# A minibinder for the FmdB zinc ribbon domain-containing protein

The binder covered a methionine-rich surface of the regulatory protein FmdB zinc ribbon domain-containing protein from Lachnospiraceae. On this surface, strands from near the N-terminus lay beside a helical region, and charged side chains bordered the nonpolar ones.

Target sequence: MMYMHYCKPCHRVHMLNGHKMTCPKCGGSITELRIPYMEYVSMDMDERNAFKTRCADETQLKELSTTYRMYKYSKWYKELHG

Starting binder sequence: SERRRLIRKVIAMIPELRDQFEIVAMNANDEDEDDPPPPPSNPEASEEAQFVLFLLQRQIVKYERILAALLQ

The two are predicted to dock like this:
């Protein structure tokens, strides 16, 4: 399953298989976004630029971030991946 | 001026789409991460990744054609 991610150091949105923690370009920490990848690929130029600007804003990035990322650092995720 | 603004947008968009294409291709079969990605033409590449690669390629060609038209 492909999921959306944002790399703050690169200022780039990435579509990656699975729930990734590391940017494939710079190796930095990335944030998984809750927007489905199909919604992103349906955006035009202006929409994609506006979306990337939202990701760059720390407050809006929190709103765009998946609860799954927070859940991944939870007890449940650690028990599964050890 | 509007034409010039659009030209700048398209020139900036094309390399971003190519970068996204390469990253999707590199990670096409990596659902759990740690395995190296197969070649982009791998038949077991996820249907999702194959579809996204197809869309990105079409978008790149579309914007290249738009740019060519704007520069005439």
């Amino acid at each position: 399953m492909m999921y959306m991610h944002y790399c703050k150091p690169c200022h780039r949105v990435h579509m990656l298989n699975g729930h990734k923690m590391t940017c494939p370009k710079c190796g930095g920490s990335i944030t998984e976004l809750r927007i489905p990848y199909m919604e992103y690929v349906s955006m035009d130029m202006d929409e994609r630029n506006a979306f990337k600007t939202r990701c760059a804003d720390e407050t809006q990035l929190k709103e765009l971030s998946t609860t799954y990322r927070m859940y991944k650092y939870s007890k449940w995720y650690k028990e599964l991946h050890g | 001026s509007e034409r010039r603004r659009l030209i700048r947008k398209v020139i900036a968009m094309i390399p971003e789409l190519r970068d996204q294409f390469e990253i999707v291709a590199m990670n096409a079969n990596d659902e759990d991460e740690d395995d190296p990605p197969p070649p982009p033409s791998n038949p077991e590449a996820s249907e999702e990744a194959q579809f996204v690669l197809f869309l990105l390629q079409r978008q790149i060609v579309k914007y290249e054609r738009i740019l060519a038209a704007l520069l005439q």

The structures and binding changes described here were all predicted by computation, and none was observed experimentally.

The 72-residue binder had two helices joined by a long loop. At the start, helix 1 lay against target Met45, Met15 and Met2 and formed salt bridges nearby, while helix 2 reached the target's N-terminal methionines and its helical residues Tyr37, Met38 and Val41. Each design made one change to the current lead, the best design up to that point.

## The middle of helix 1

The first design changed binder Gln20 to Asn. The glutamine had rested against target Met15 and hydrogen-bonded to target Tyr40. Relative to the starting binder, the change was predicted to favor complex formation. Asn20 kept the Met15 contact and traded the Tyr40 bond for hydrogen bonds to target Arg48 and the backbone of target Val13. Elsewhere, binder Met13, Glu16 and Leu56 gained contacts with target Arg48, Arg12 and Val41, respectively. An amide shorter by one methylene may have let the helices settle closer. This design became the current lead.

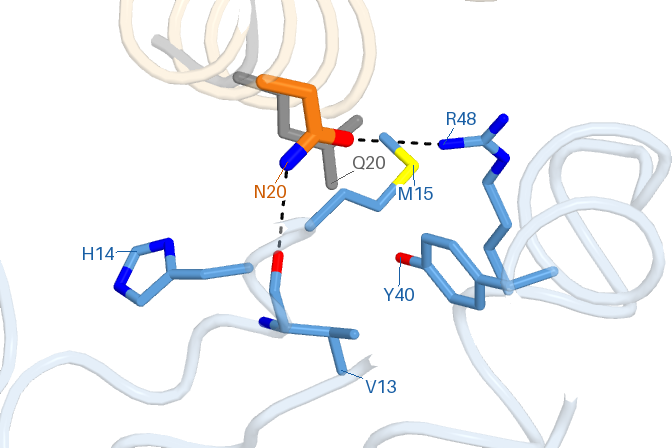
Binder Gln20 to Asn, with the old side chain in gray, the new one in orange, and target Val13, His14, Met15, Tyr40 and Arg48 in blue. Each close-up shows one of several predicted models, with close polar atoms joined by dashes; the text follows the consensus of the predictions, so the two can differ.

Binder Leu17, which only grazed target Arg48, was changed to Trp. In the prediction, the mutant looked like a large step backward. No reliable bound arrangement emerged. Because the leucine had so little contact with the target, the bulky indole may have disturbed the packing of the binder's own helices.

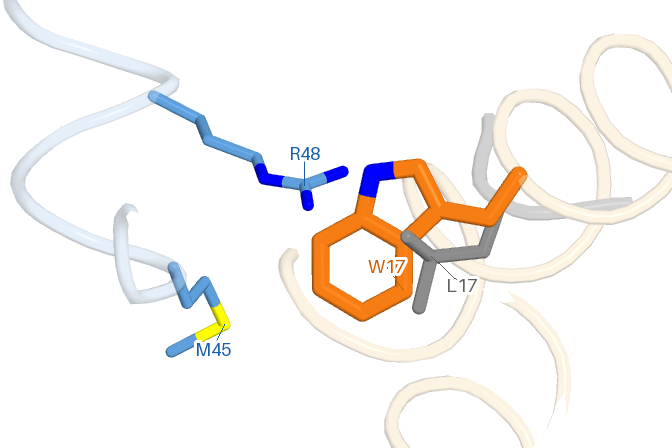
Binder Leu17 to Trp, near target Met45 and Arg48.

## The far end of helix 2

The next design changed binder Gln59 to Tyr. The glutamine had hydrogen-bonded to the backbone of target Val41 and to target Arg48. With tyrosine, the binder was predicted to hold the target far less firmly than the current lead did. It could not be placed with confidence. A rigid aromatic ring probably could not reproduce the amide's hydrogen bonds in the same space.

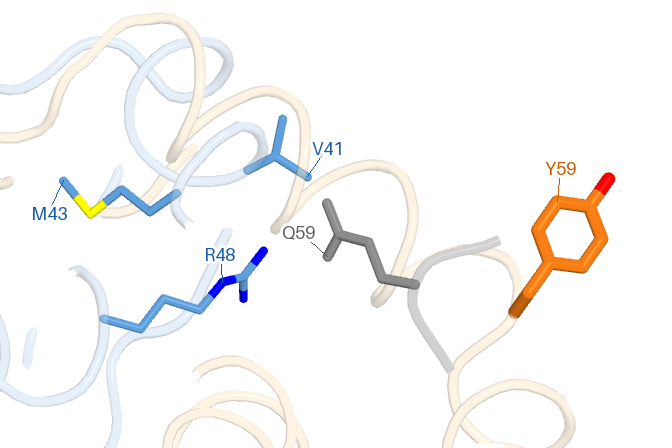
Binder Gln59 to Tyr, overlaid on the earlier design's pose, with target Val41, Met43 and Arg48.

Binder Gln59, with those same hydrogen bonds, was then changed to Asn. Relative to the current lead, this was predicted to strongly disfavor complex formation. The complex again had no dependable geometry. Asparagine kept the amide but shortened its reach, which suggested that this position depended on side-chain length as well as polar chemistry.

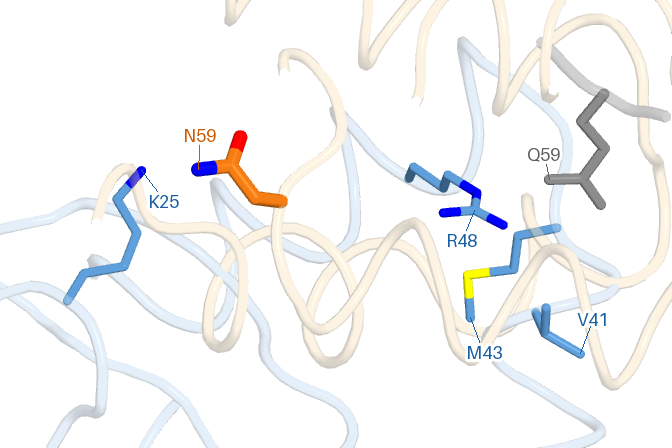
Binder Gln59 to Asn, overlaid on the earlier design's pose, with target Lys25, Val41, Met43 and Arg48.

## The loop and the nonpolar face of helix 2

In the loop, binder Glu31 was changed to Leu. The glutamate had only brushed target Asn17 and Lys20. Beside the current lead, the modelled mutant looked like a wash, and it was not kept. Leu31 made only slight contact with Asn17, so this polar edge probably offered little surface for a leucine to bury.

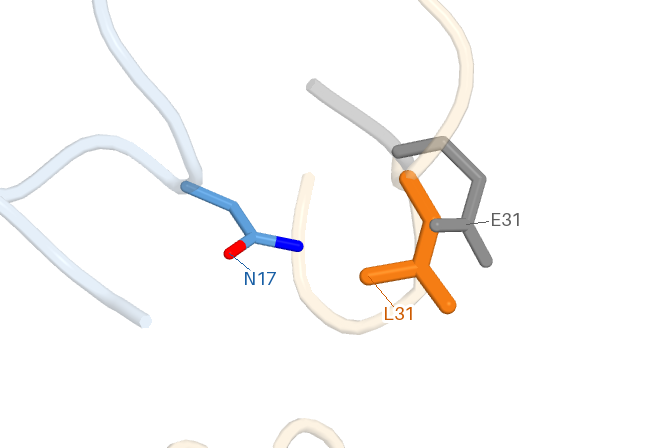
Binder Glu31 to Leu, beside target Asn17.

On helix 2, binder Leu55 was changed to Asp, replacing a side chain that had leaned on target Met38 and Val41. With aspartate, the binder was expected to hold the target much less firmly. No trustworthy binding mode was found. The likely cost was twofold: hydrophobic contact was lost, and a carboxylate would have to shed water against side chains unable to compensate for its charge.

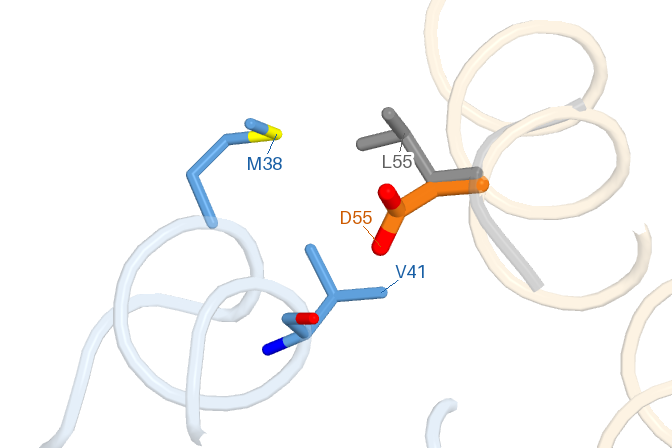
Binder Leu55 to Asp, superimposed on the earlier design's pose, with target Met38 and Val41.

Back in the loop, binder Pro39, which had no consistent contact with the target, was changed to Glu. Relative to the current lead, predicted complex formation seemed about the same. The glutamate found no regular partner either, and the added charge and backbone freedom apparently mattered little here. The proline stayed.

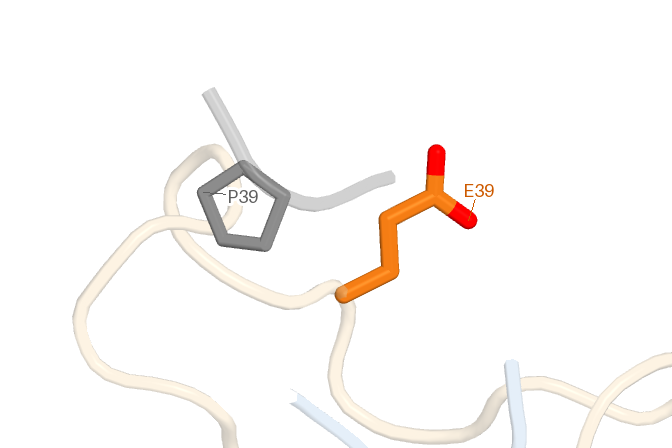
Binder Pro39 to Glu, with the old binder overlaid on the new pose and no target residue close enough to draw.

The following design changed binder Leu56 to Lys on helix 2, where the leucine had touched target Met15 and Val41. As modelled, the mutant looked like a major setback. Its position on the target was left uncertain. The leucine had spanned nonpolar side chains from the target's strand and helix, and a flexible, charged lysine probably suited neither the shape nor the chemistry of that space.

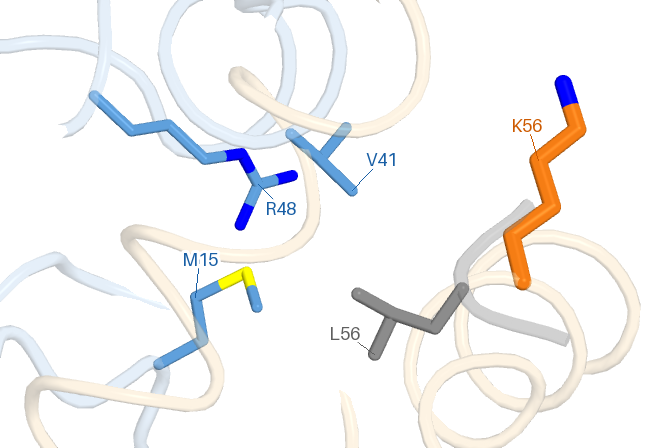
Binder Leu56 to Lys, superimposed on the earlier design's pose, with target Met15, Val41 and Arg48.

One helical turn away, binder Val52 was changed to Ala. The valine had sat against target Met2, Met15 and Tyr37. With alanine, the binder was predicted to hold the target more firmly than the current lead did. The binder shifted on the target, bringing Ala52 against target Met38 and binder Ile23 onto target Met2 and Met15. Binder Glu16 gained a salt bridge to target Arg48, giving up its bridge to target Lys52 and its contact with target Arg12. Binder Asp19 also lost a salt bridge to Arg12.

The smaller side chain may have allowed a better overall seating, with helix 1 covering the methionines that the valine had left. Alanine's greater tendency to form helices could also have helped. This design, carrying Asn20 and Ala52, became the current lead.

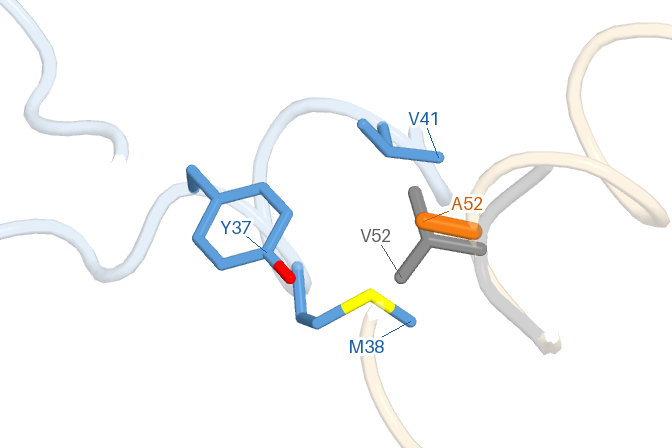
Binder Val52 to Ala, with the old binder overlaid on the new pose, beside target Tyr37, Met38 and Val41.

## The Met45 patch of the target and the interface edges

On helix 1, binder Met13 was changed to Glu. The methionine had lain against target Met45 and Arg48. Relative to the current lead, the change was computed to disfavor complex formation. Glu13 still touched Met45 and formed a salt bridge with Arg48, but binder Glu16 and Asn20 lost their bonds to that arginine. Glu16 returned to target Lys52, and binder Gln59 regained a hydrogen bond to Arg48. The new carboxylate seemed to compete for an arginine that already had partners, while offering Met45 a less hydrophobic neighbor.

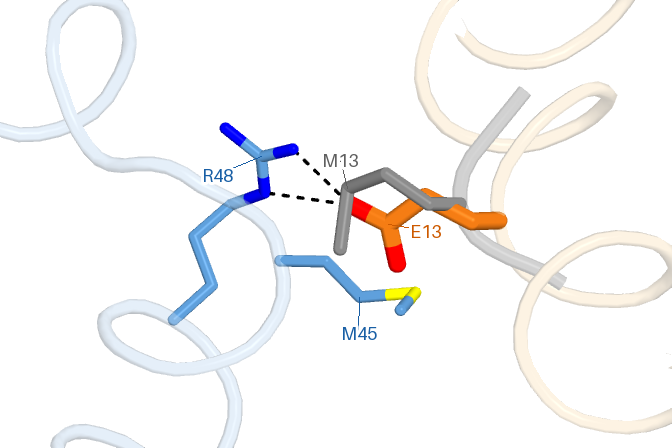
Binder Met13 to Glu, with target Met45 and Arg48.

Binder Glu44, a loop residue with no lasting target contact, was changed to Arg. In the prediction, the mutant looked like an improvement on the current lead. Arg44 made no lasting contact either, so the contacts did not explain the gain. Reducing the negative charge of the acidic loop was one possible cause. The change was carried forward with Asn20 and Ala52.

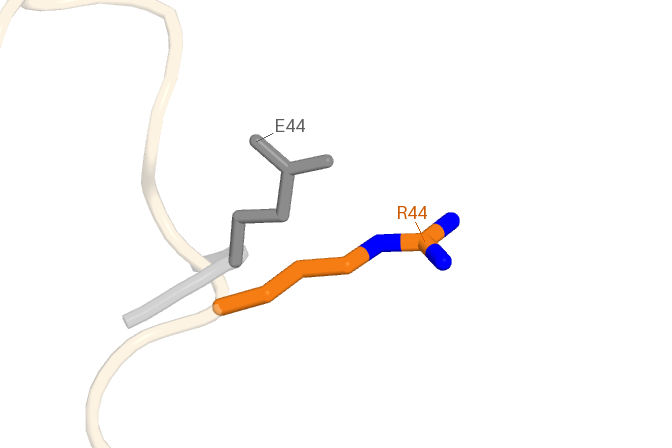
Binder Glu44 to Arg, with no target residue near enough to show.

Next came binder Asp19 to Asn on helix 1. The aspartate had formed salt bridges in earlier designs but had no regular target partner in the current lead. With asparagine, the binder was predicted to hold the target about as firmly. Asn19 was likewise unengaged, suggesting that the charge mattered little in this arrangement. The change was not kept.

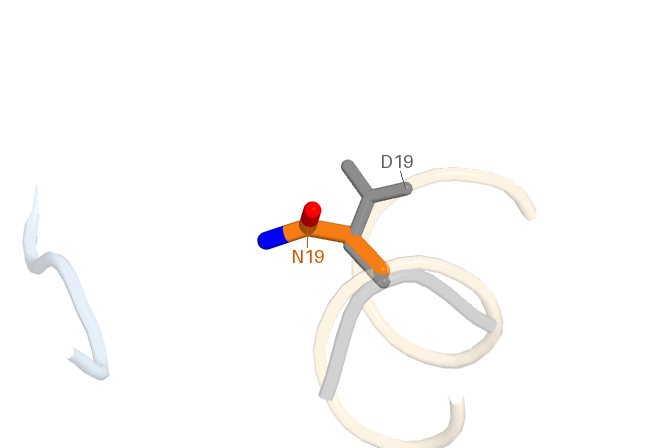
Binder Asp19 to Asn, with no target residue within drawing range.

## Along both helices

On helix 2, binder Leu56 was changed to Val. In the current lead, the leucine rested on target Val41. Relative to that design, the change was predicted to weigh heavily against complex formation. No convincing docked structure resulted. Valine is nonpolar but shorter, and its branching next to the backbone suits helices less well. Together with the lysine result, this implied a need for leucine's reach and shape as well as its hydrophobicity.

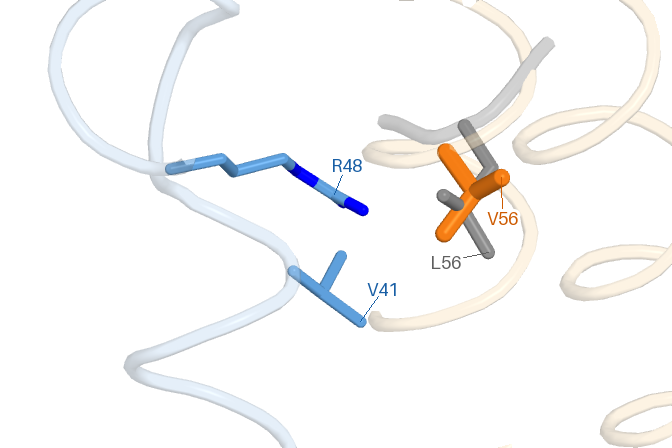
Binder Leu56 to Val, overlaid on the earlier design's pose, with target Val41 and Arg48.

Binder Arg18, on helix 1 and without a persistent target contact, was changed to Tyr. The modelled mutant looked about level with the current lead and was set aside. The tyrosine did not engage the target either, probably because this position faced away from the interface.

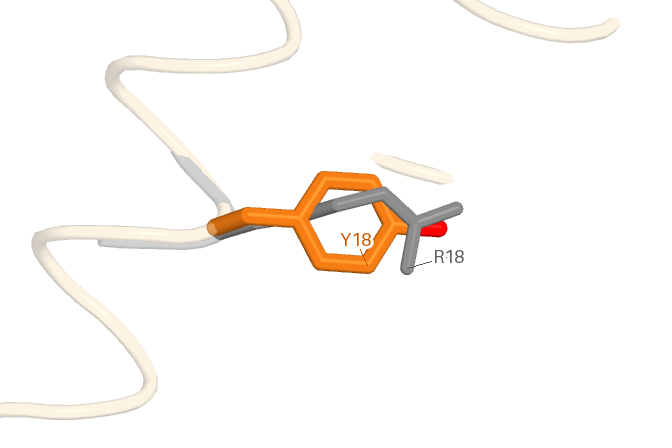
Binder Arg18 to Tyr, with no target residue close enough to appear.

Its neighbor, binder Leu17, still only skimmed target Arg48 when it was changed to Gln. With glutamine, the binder was expected to hold the target far less firmly. The bound structure could not be modelled reliably. Target contacts explained little here, but the losses with both a bulky aromatic and a polar amide suggested that the leucine supported the binder's own hydrophobic core.

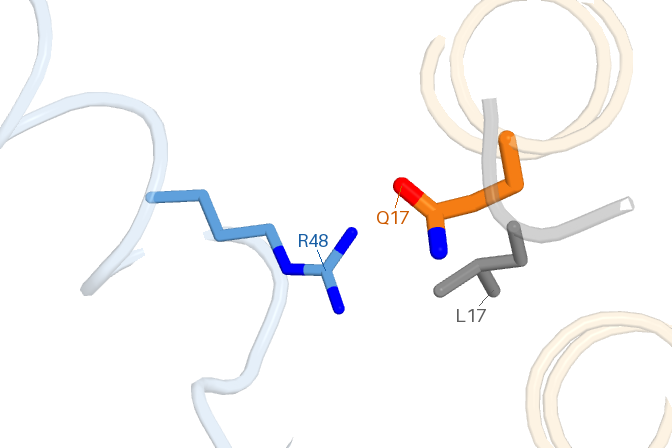
Binder Leu17 to Gln, near target Arg48.

Farther along helix 1, binder Val24 was changed to Met. The valine had nestled against target Met2 and Tyr37. Relative to the current lead, the change was predicted to sharply disfavor complex formation. Met24 kept those contacts and also reached target Met15. Binder Glu16 lost its hydrogen bond to target Tyr40 and its salt bridge to target Arg48, pairing with target Lys52 instead, and binder Asn27 lost its hydrogen bond to target Asn17. Binder Leu17 came against Arg48, and binder Asp19 formed a salt bridge with target Arg12. The longer side chain may have pushed helix 1 out of its preferred position, at a cost that the added contacts did not repay.

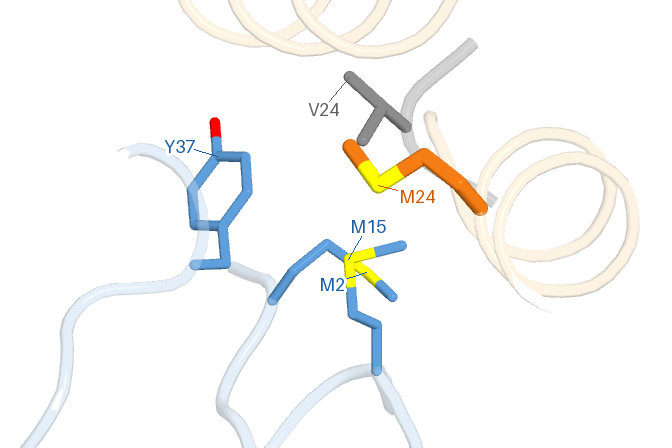
Binder Val24 to Met, with target Met2, Met15 and Tyr37.

## The whole interface

The best design overall combined Gln20 to Asn, Val52 to Ala and Glu44 to Arg. It was predicted to bind far better than the starting binder, and its interface was modelled with confidence.

Final binder sequence: SERRRLIRKVIAMIPELRDNFEIVAMNANDEDEDDPPPPPSNPRASEEAQFALFLLQRQIVKYERILAALLQ

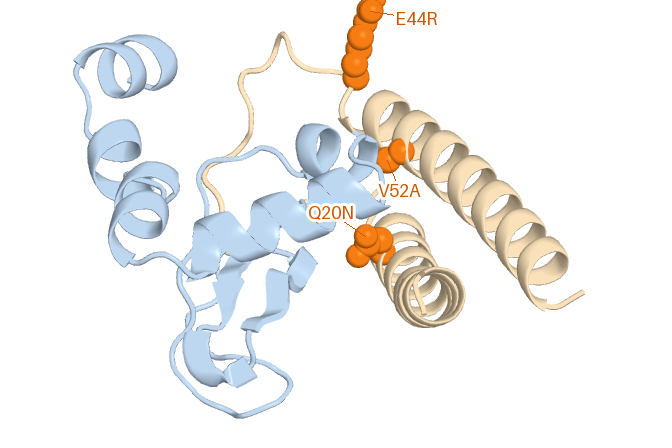
The final complex, with the target in pale blue, the binder in pale orange, and side chains that differ from the start as orange spheres.

The predictions favored closely sized nonpolar side chains over the target's hydrophobic surface. Binder Leu55 and Leu56 covered target Val41, a small Ala52 sat against target Met38 and Val41, and a compact Val24 met target Met2 and Tyr37. Binder Met13 suited target Met45 and Arg48, while binder Leu17 probably supported the fold. Binder Ile23, Phe51 and Tyr63 also covered target methionines, although they were never varied.

Among polar contacts, the predictions favored a short amide at binder position 20, sharing target Arg48 with binder Glu16, and a longer amide at position 59, reaching the backbone of target Val41. They also preferred Arg to Glu at binder position 44, for no reason evident in the contacts, and were largely indifferent to the changes tried at 18, 19, 31 and 39. On the binder, they argued against adding charge at 13, 55 or 56, adding bulk at 17, 24 or 59, placing a polar residue at 17, and shortening the side chains at 56 or 59.